A glutamate on a loop of the target, a CBS domain-containing protein, draws both CDR1 and the framework of a nanobody (VHH) around it. Every structure and binding effect described here is computed rather than measured.

Target sequence: MEDVFVARLMSTTLHTVTPDTLVEDAAQLILDNNISSVIVVDEDNRLEGILTTTDFVDIVAKSQPKAQTTVERYMTTDVITAGAQDSILSVAESMTEHGFHHMPVVDEEEGVIGMIATSDLAAYLSQTGQLARS

Starting nanobody: EVQLLESGGGEVQPGGSLRLSCAASGSTIRGKFMSWYRQAPGKQREWVSTILTESYIDYAESVKGRFTISRDNAKNTLYLQMSSLRAEDTAVYYCARDENYPGPDDGGADYWGQGTLVTVKP

Folding the sequences together gives this model.
Amino acid sequence: MEDVFVARLMSTTLHTVTPDTLVEDAAQLILDNNISSVIVVDEDNRLEGILTTTDFVDIVAKSQPKAQTTVERYMTTDVITAGAQDSILSVAESMTEHGFHHMPVVDEEEGVIGMIATSDLAAYLSQTGQLARS
Amino acid sequence: EVQLLESGGGEVQPGGSLRLSCAASGSTIRGKFMSWYRQAPGKQREWVSTILTESYIDYAESVKGRFTISRDNAKNTLYLQMSSLRAEDTAVYYCARDENYPGPDDGGADYWGQGTLVTVKP
């Protein structure tokens, strides 16, 4: 477990938006790509925040469901991130401790390079349980 | 559409050096797994090296210490600097791009170049 790095399990196929993207457009991106979150980045690919399907529940519940509101109003800005060479154990511990399911993977020079989610960890454990003795 | 075009191959004497280039178009190579593979005559294609970031680089044992992978994100170009070349390095070298970590089980990349031939005279 500690020998496996984030880069091995992360997705590099990213779905990003900007802070001024309308929430309806972000929702459409989520639906069109069958994903559960989008990463919010600036013009230099630097992380600004994350918006998840759970955030849309909050948008609807707070009676501010207007097509003219932007991602920056509802995105999480205090995002805990991972590096490509972080262990997946440290990532799993961080997710468990803080109760979140997605961690952007960032590089000091290149900005956001990937995303690792609890589903990636679960898929690895399922595959490892099946293939670990093969 | 992502396209990869290798260049820089040729003939070289044992102990010599060559630098391969792979020009990418259609999409940035920034933040993607970029790899070199090679296929010697009559053999299966084998992995040579992979770069994700400047601090995330791997090499096959057979080339470690002799080959250096690098890239220039501004030029959207991947490089392989080969030195101390040997007859067994003779192969067609392929540039490859993967959206996910290139696993040894699948061995496949999402995008491939057409290859460039490197010949090390015996």
């Amino acid at each position: 477990m500690e020998d496996v790095f984030v880069a091995r399990l992360m997705s590099t196929t990213l779905h990003t938006v900007t802070p001024d993207t309308l929430v309806e457009d972000a929702a459409q991106l989520i639906l069109d790509n069958n994903i559960s979150s989008v990463i919010v980045v600036d013009e230099d690919n630097r992380l600004e925040g994350i918006l998840t399907t759970t955030d849309f529940v909050d948008i609807v519940a707070k009676s501010q469901p207007k097509a003219q509101t932007t991602v920056e109003r509802y995105m999480t800005t205090d995002v805990i991130t991972a590096g490509a060479q972080d262990s997946i154990l440290s990532v799993a511990e961080s997710m468990t401790e803080h109760g979140f399911h997605h961690m952007p993977v960032v590089d000091e020079e290149e900005g956001v390079i990937g995303m690792i989610a609890t589903s990636d960890l679960a898929a690895y454990l399922s595959q490892t349980g099946q293939l670990a003795r093969s | 559409e992502v396209q990869l075009l290798e260049s820089g191959g040729g003939e070289v004497q044992p102990g010599g050096s060559l630098r391969l280039s792979c020009a990418a178009s259609g999409s940035t190579i920034r933040g993607k797994f970029m790899s070199w593979y090679r296929q010697a005559p009559g053999k299966q294609r084998e992995w040579v090296s992979t770069i994700l970031t400047e601090s995330y680089i791997d090499y096959a044992e057979s080339v470690k210490g002799r080959f250096t992978i690098s890239r220039d994100n501004a030029k959207n170009t991947l490089y392989l600097q080969m030195s101390s070349l040997r007859a067994e390095d003779t192969a067609v070298y392929y540039c490859a791009r993967d959206e996910n970590y290139p696993g040894p089980d699948d061995g496949g990349a999402d995008y491939w170049g057409q290859g460039t031939l490197v010949t090390v005279k015996p």

Numbering is sequential along each chain, with no antibody scheme applied. The glutamate is target E110, met by binder R30, G31, R71 and N73. CDR2 lies against target A7, M10, Q85 and D107, while CDR3 reaches target R8, T12 and T13. Each round mutates the incumbent, the best binder so far.

In round 1, the R30K/Y56V variant shows essentially unchanged predicted binding. Lysine rests against target E110 as arginine does, while valine only grazes target A7 and Q85, which tyrosine covers. Binder N73 also loses its hydrogen bond to target E110. These losses appear to cost little, but the starting design stays.

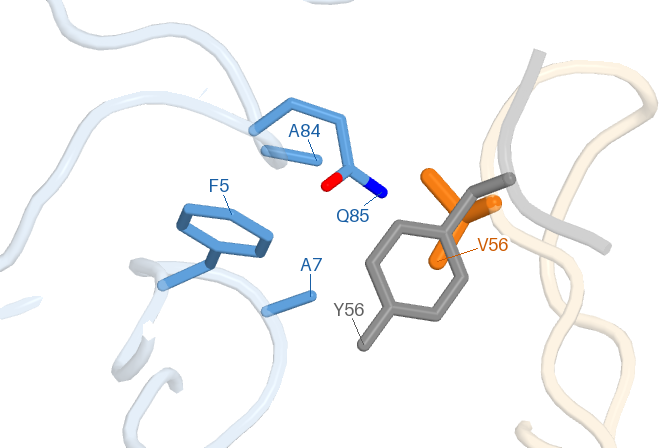
Y56V beside target F5, A7, A84 and Q85, with the old side chain gray, the new one orange and target residues blue. Here and below, any dashes link polar atoms that lie close in one sampled model; the text counts only contacts that most of the models share.

Round 2 tries G31N, with likely no change in binding. Glycine's backbone hydrogen bond to target E110 gives way to asparagine packing against target E110 and I113, and the bond from binder N73 again disappears. Gains and losses may cancel, and the mutation is set aside.

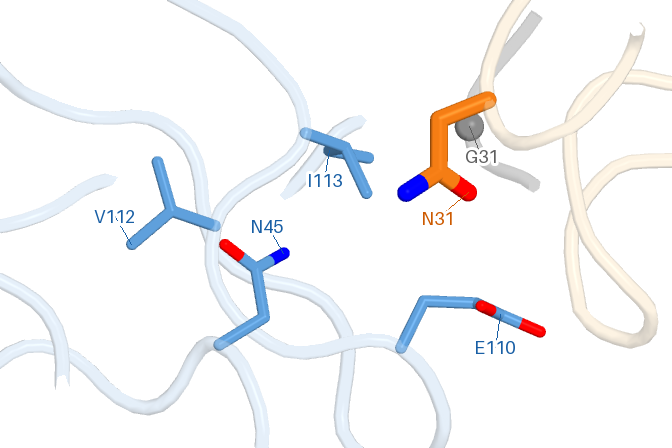
G31N with target N45, E110, V112 and I113.

For K32D, in round 3, the computed result is weaker binding. Lysine donates a hydrogen bond to the backbone of target T12, which aspartate's side chain cannot do. That is a plausible cause, although the variant cannot be placed reliably on the target.

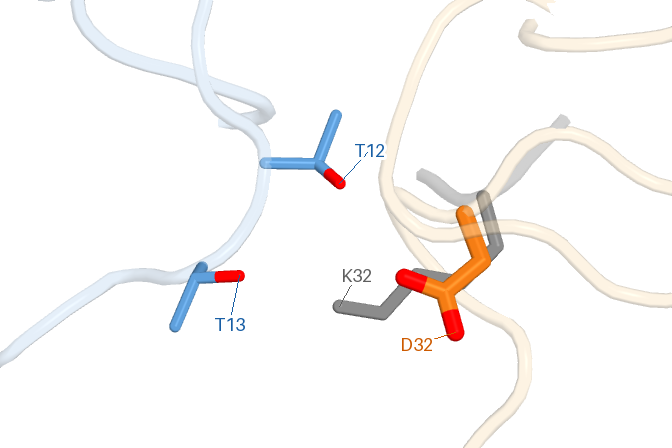
K32D with target T12 and T13.

Next to the incumbent, the D98S variant of round 4 is predicted to bind better. Both residues merely brush target T12, so the contacts do not explain the gain. D98S is carried forward.

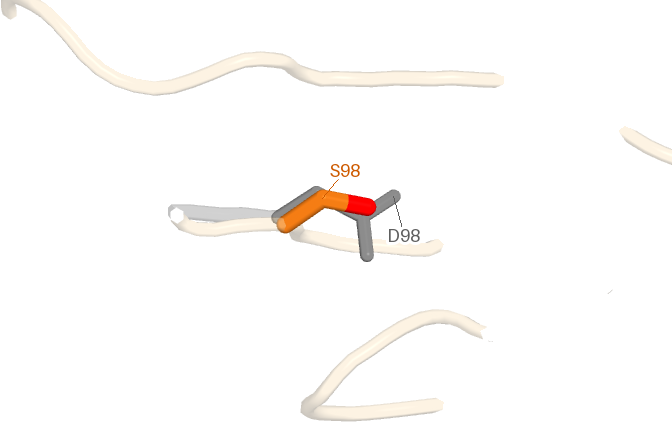
D98S, with no target residue near enough to draw.

In round 5, the T53Y variant shows sharply reduced binding in the model. Threonine fits against target D107 and I113, whereas the tyrosine variant has no dependable pose. The aromatic ring is probably too large for this space.

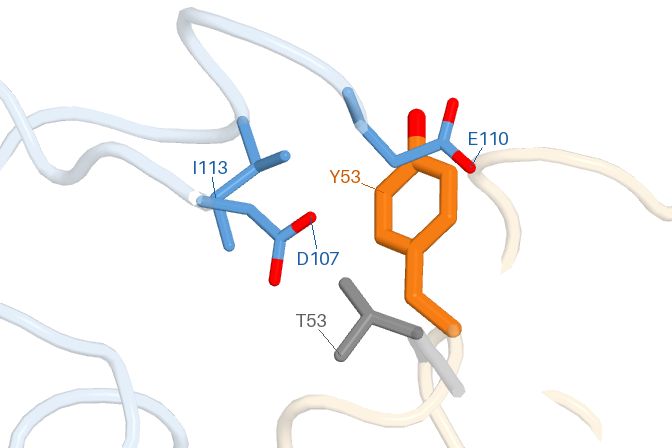
T53Y with target D107, E110 and I113.

Round 6 brings Y56A/E99D, and likely worse binding. In the incumbent, binder Y56 covers target A7, A84 and Q85, and binder E99 hydrogen-bonds to target T12 and T13. Both side chains shorten, and the variant's placement is uncertain, so either mutation could be responsible.

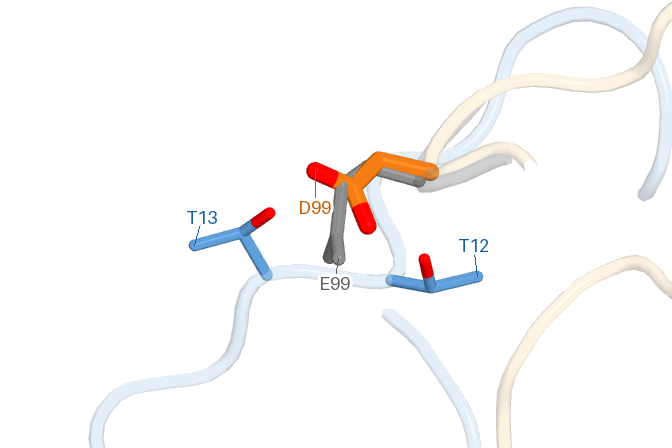
E99D with target T12 and T13.

For S98T, in round 7, computed binding is about the same. Threonine, like serine, hardly reaches target T12. Elsewhere, binder R30 trades its salt bridge with target E110 for a hydrogen bond to the backbone of target E109, and the backbone of binder G31 bonds to target E110. Serine stays.

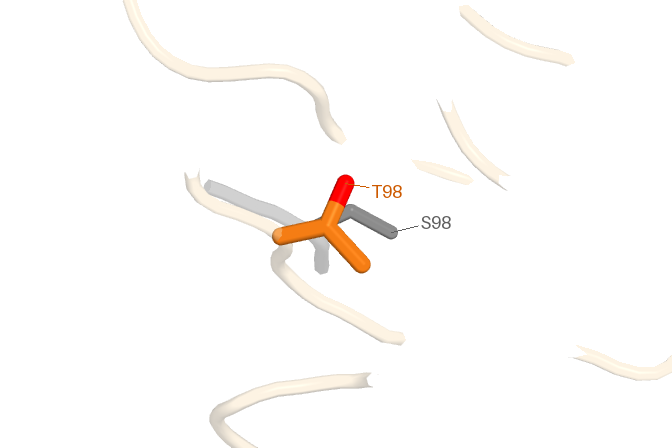
S98T, with no target residue within drawing distance.

Against the incumbent, the L52K/T53H variant of round 8 is predicted to bind far worse. Binder L52 lies on target M10, and binder T53 on target D107 and I113. No trustworthy pose emerges for the variant. A charge beside methionine, a ring at position 53, or both may be at fault.

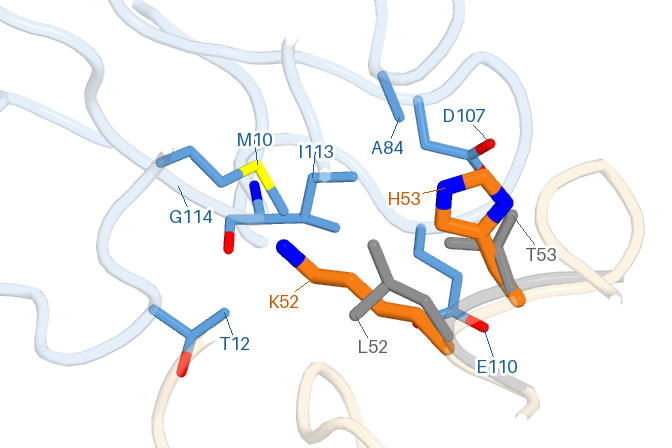
L52K/T53H laid onto the earlier design's pose, with target M10, D107, E110 and I113.

In round 9, the E99S variant shows much the same predicted binding. Serine preserves the hydrogen bonds to target T12 and T13. Those to T12 use the binder's backbone, which may explain why glutamate's length and charge are dispensable. The incumbent keeps E99.

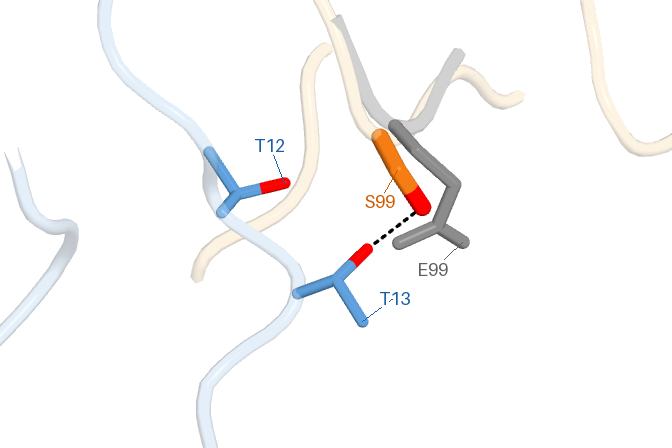
E99S with target T12 and T13.

Round 10 tries D58E/N100R, with likely better binding. Binder N100 hydrogen-bonds to the backbone of target M10. Arginine instead bonds to the backbone of target L9, lies along target S11 and forms a salt bridge with target D120. Neither residue at binder position 58 holds a steady contact, so arginine's reach and charge offer the readier explanation, though the pairing prevents firm credit. Both mutations are kept.

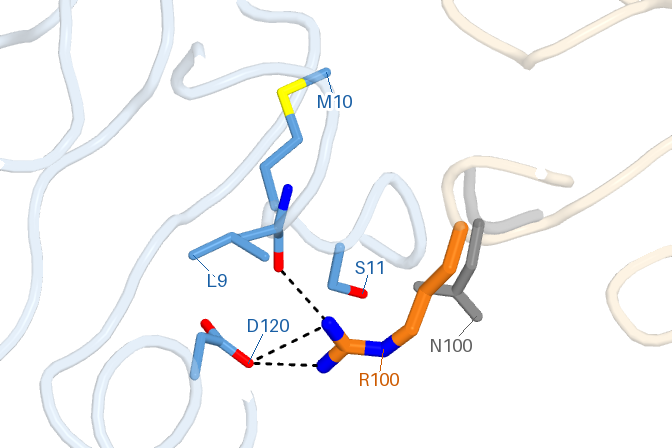
N100R with target L9, M10, S11 and D120.

For G31N/L52V, in round 11, the computed result is tighter binding. Asparagine settles against target E110 and I113, where glycine offers little contact, and valine keeps leucine's contact with target M10 while giving up target I113. Nearby, binder S55 gains a hydrogen bond to target D107, binder Y56 reaches target F5, and binder E58 forms a salt bridge with target R8. The smaller residue at 52 may let CDR2 seat more closely. The pair joins the incumbent.

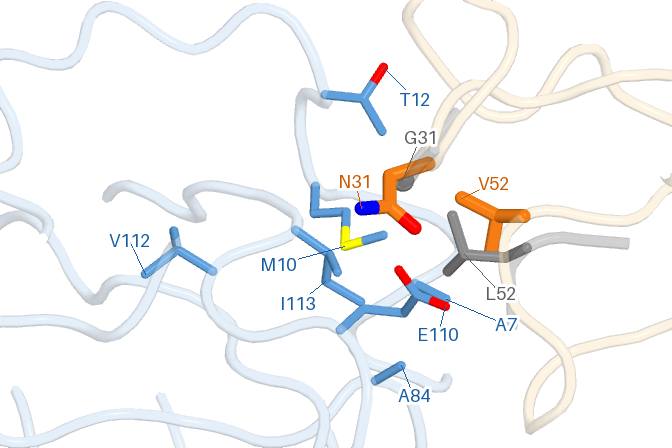
G31N/L52V with target M10, T12, E110 and I113.

Compared with that incumbent, the R100I variant of round 12 is expected to bind worse. Isoleucine only skims target M10 and S11, losing the hydrogen bond to target L9 and the salt bridge with target D120. This single mutation supports the inference that a long, positive side chain suits the position.

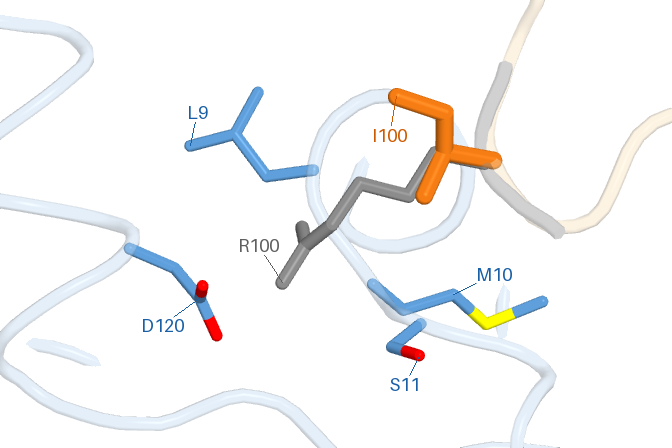
R100I with target L9, M10, S11 and D120.

In round 13, the V52L/T53V variant shows about the same modelled binding. Position 52 stays on target M10, while valine at 53 adds target D107 and E110 to threonine's contact with target I113. Binder Y56 loses touch with target A84. The mutations may be individually neutral or may offset each other, and the pair is not adopted.

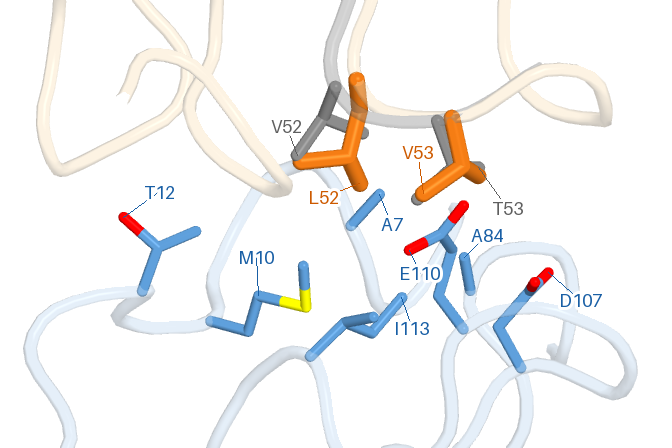
V52L/T53V with target M10, A84, D107, E110 and I113.

Round 14 brings F33M, and likely much worse binding. Methionine still meets target M10 and T12, but binder R30 and N31 lose their hold on target E110, and binder V52 leaves target M10. The rigid phenylalanine ring seems to brace its neighbours in a way that a flexible chain cannot.

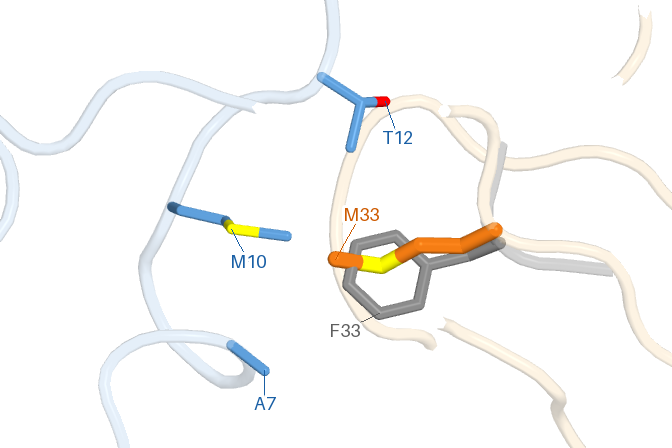
F33M with target A7, M10 and T12.

For Y101D, in round 15, computed binding is weaker. Aspartate retains tyrosine's contact with target R8 and even adds a salt bridge to it. An ion pair must repay the cost of stripping water from its charges, and here a broad aromatic surface may serve better.

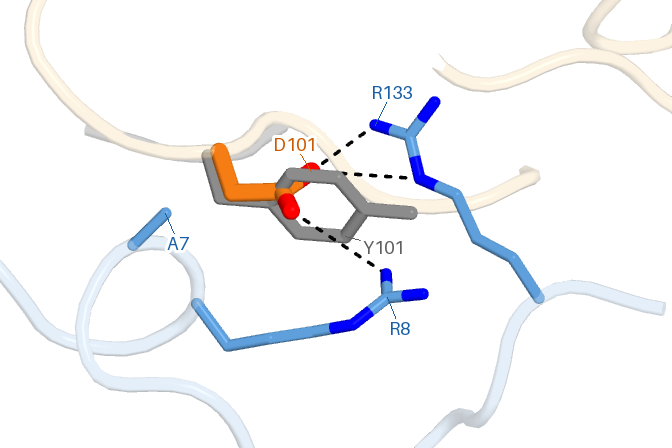
Y101D with target A7, R8 and R133.

Next to the incumbent, the N31K/Y101Q variant of round 16 is predicted to bind far worse. It replaces both the asparagine against target E110 and I113 and the ring against target R8, and its position on the target is unresolved. Placing lysine near a glutamate does not rescue the pair, though the blame cannot be divided.

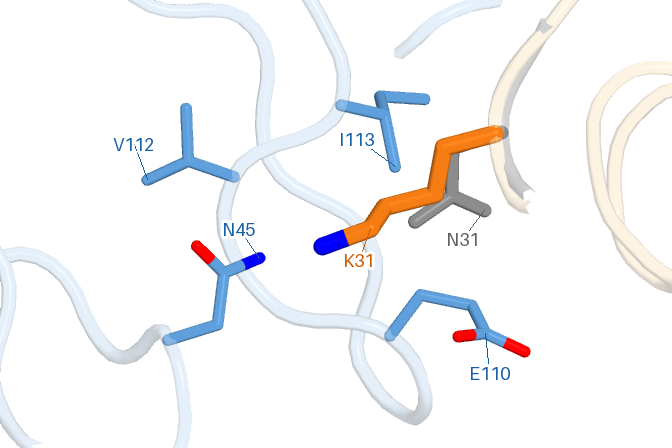
N31K with target N45, E110, V112 and I113.

In round 17, the T53V variant shows improved predicted binding. Exchanging a hydroxyl for a methyl preserves the compact, branched shape and extends packing from target I113 to target D107 and E110. Valine is kept. The same mutation brings no gain alongside V52L in round 13, which suggests that leucine at 52 cancels its benefit.

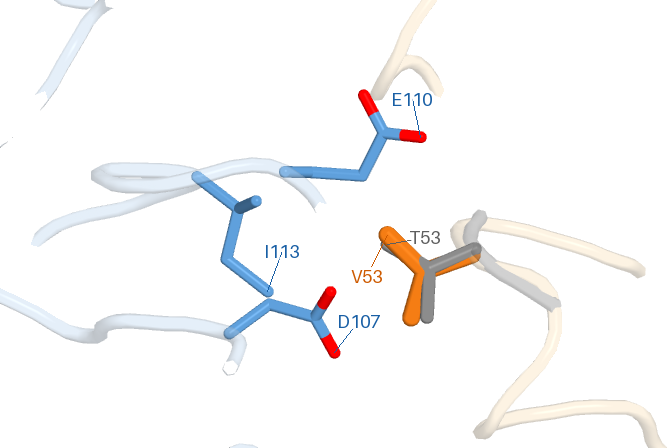
T53V with target D107, E110 and I113.

Round 18 tries N31A/E54P, with likely worse binding. Alanine keeps asparagine's contact with target I113 but loses target E110. Proline, replacing a glutamate with no lasting contact, just grazes target E110, to which binder N73 regains a hydrogen bond. Lost packing or a constrained CDR2 backbone could explain the decline, and the incumbent stands.

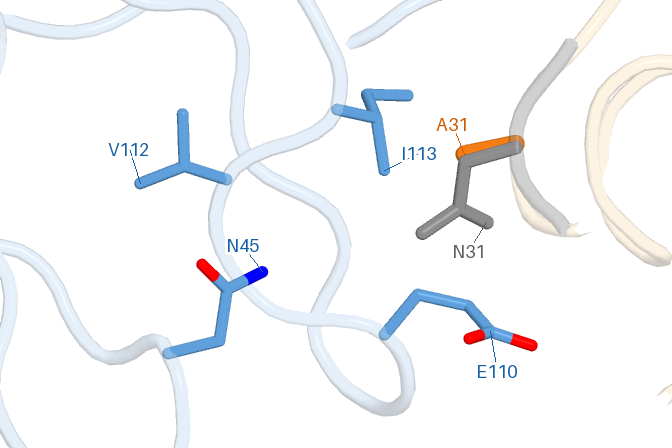
N31A with target N45, E110, V112 and I113.

The best design overall is that of round 17, G31N/L52V/T53V/D58E/D98S/N100R. It is predicted to bind far better than the start, and its interface is modelled with confidence.

Final sequence: EVQLLESGGGEVQPGGSLRLSCAASGSTIRNKFMSWYRQAPGKQREWVSTIVVESYIEYAESVKGRFTISRDNAKNTLYLQMSSLRAEDTAVYYCARSERYPGPDDGGADYWGQGTLVTVKP

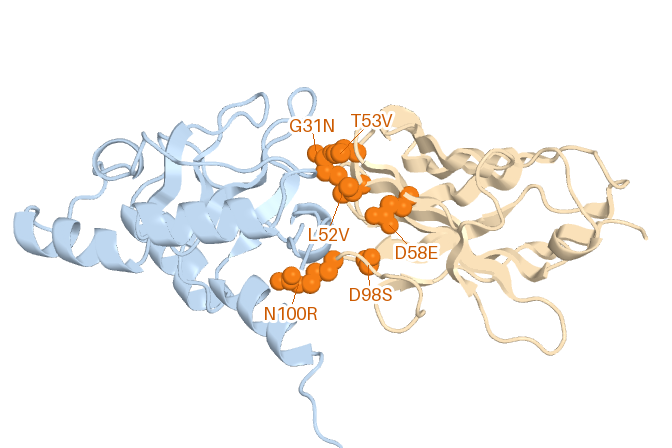
The final complex, with the target pale blue, the binder pale orange and side chains that differ from the start as orange spheres.

For this target, the predictions favor a snug nonpolar centre: an aromatic binder F33 over target M10 and T12, and compact valines at binder positions 52 and 53 against target M10 and I113. Around it they favor a long cation at binder position 100 to reach target D120, a hydrogen-bond donor at 32 for the backbone of target T12, and tyrosine at 101 against target R8. Binder R30 and N31 meet target E110, and binder S55, Y56 and E58 extend the CDR2 contact, although their separate contributions are less certain. Binder position 99 appears to work mainly through its backbone and accepts serine, while 98 does better with a small neutral residue than with aspartate.

The predictions disfavor a bulky ring at binder position 53, methionine at 33, isoleucine at 100, and aspartate at 32 or 101. Lysine at 31 or 52 and proline at 54 are suspect too, but each is seen only alongside another mutation.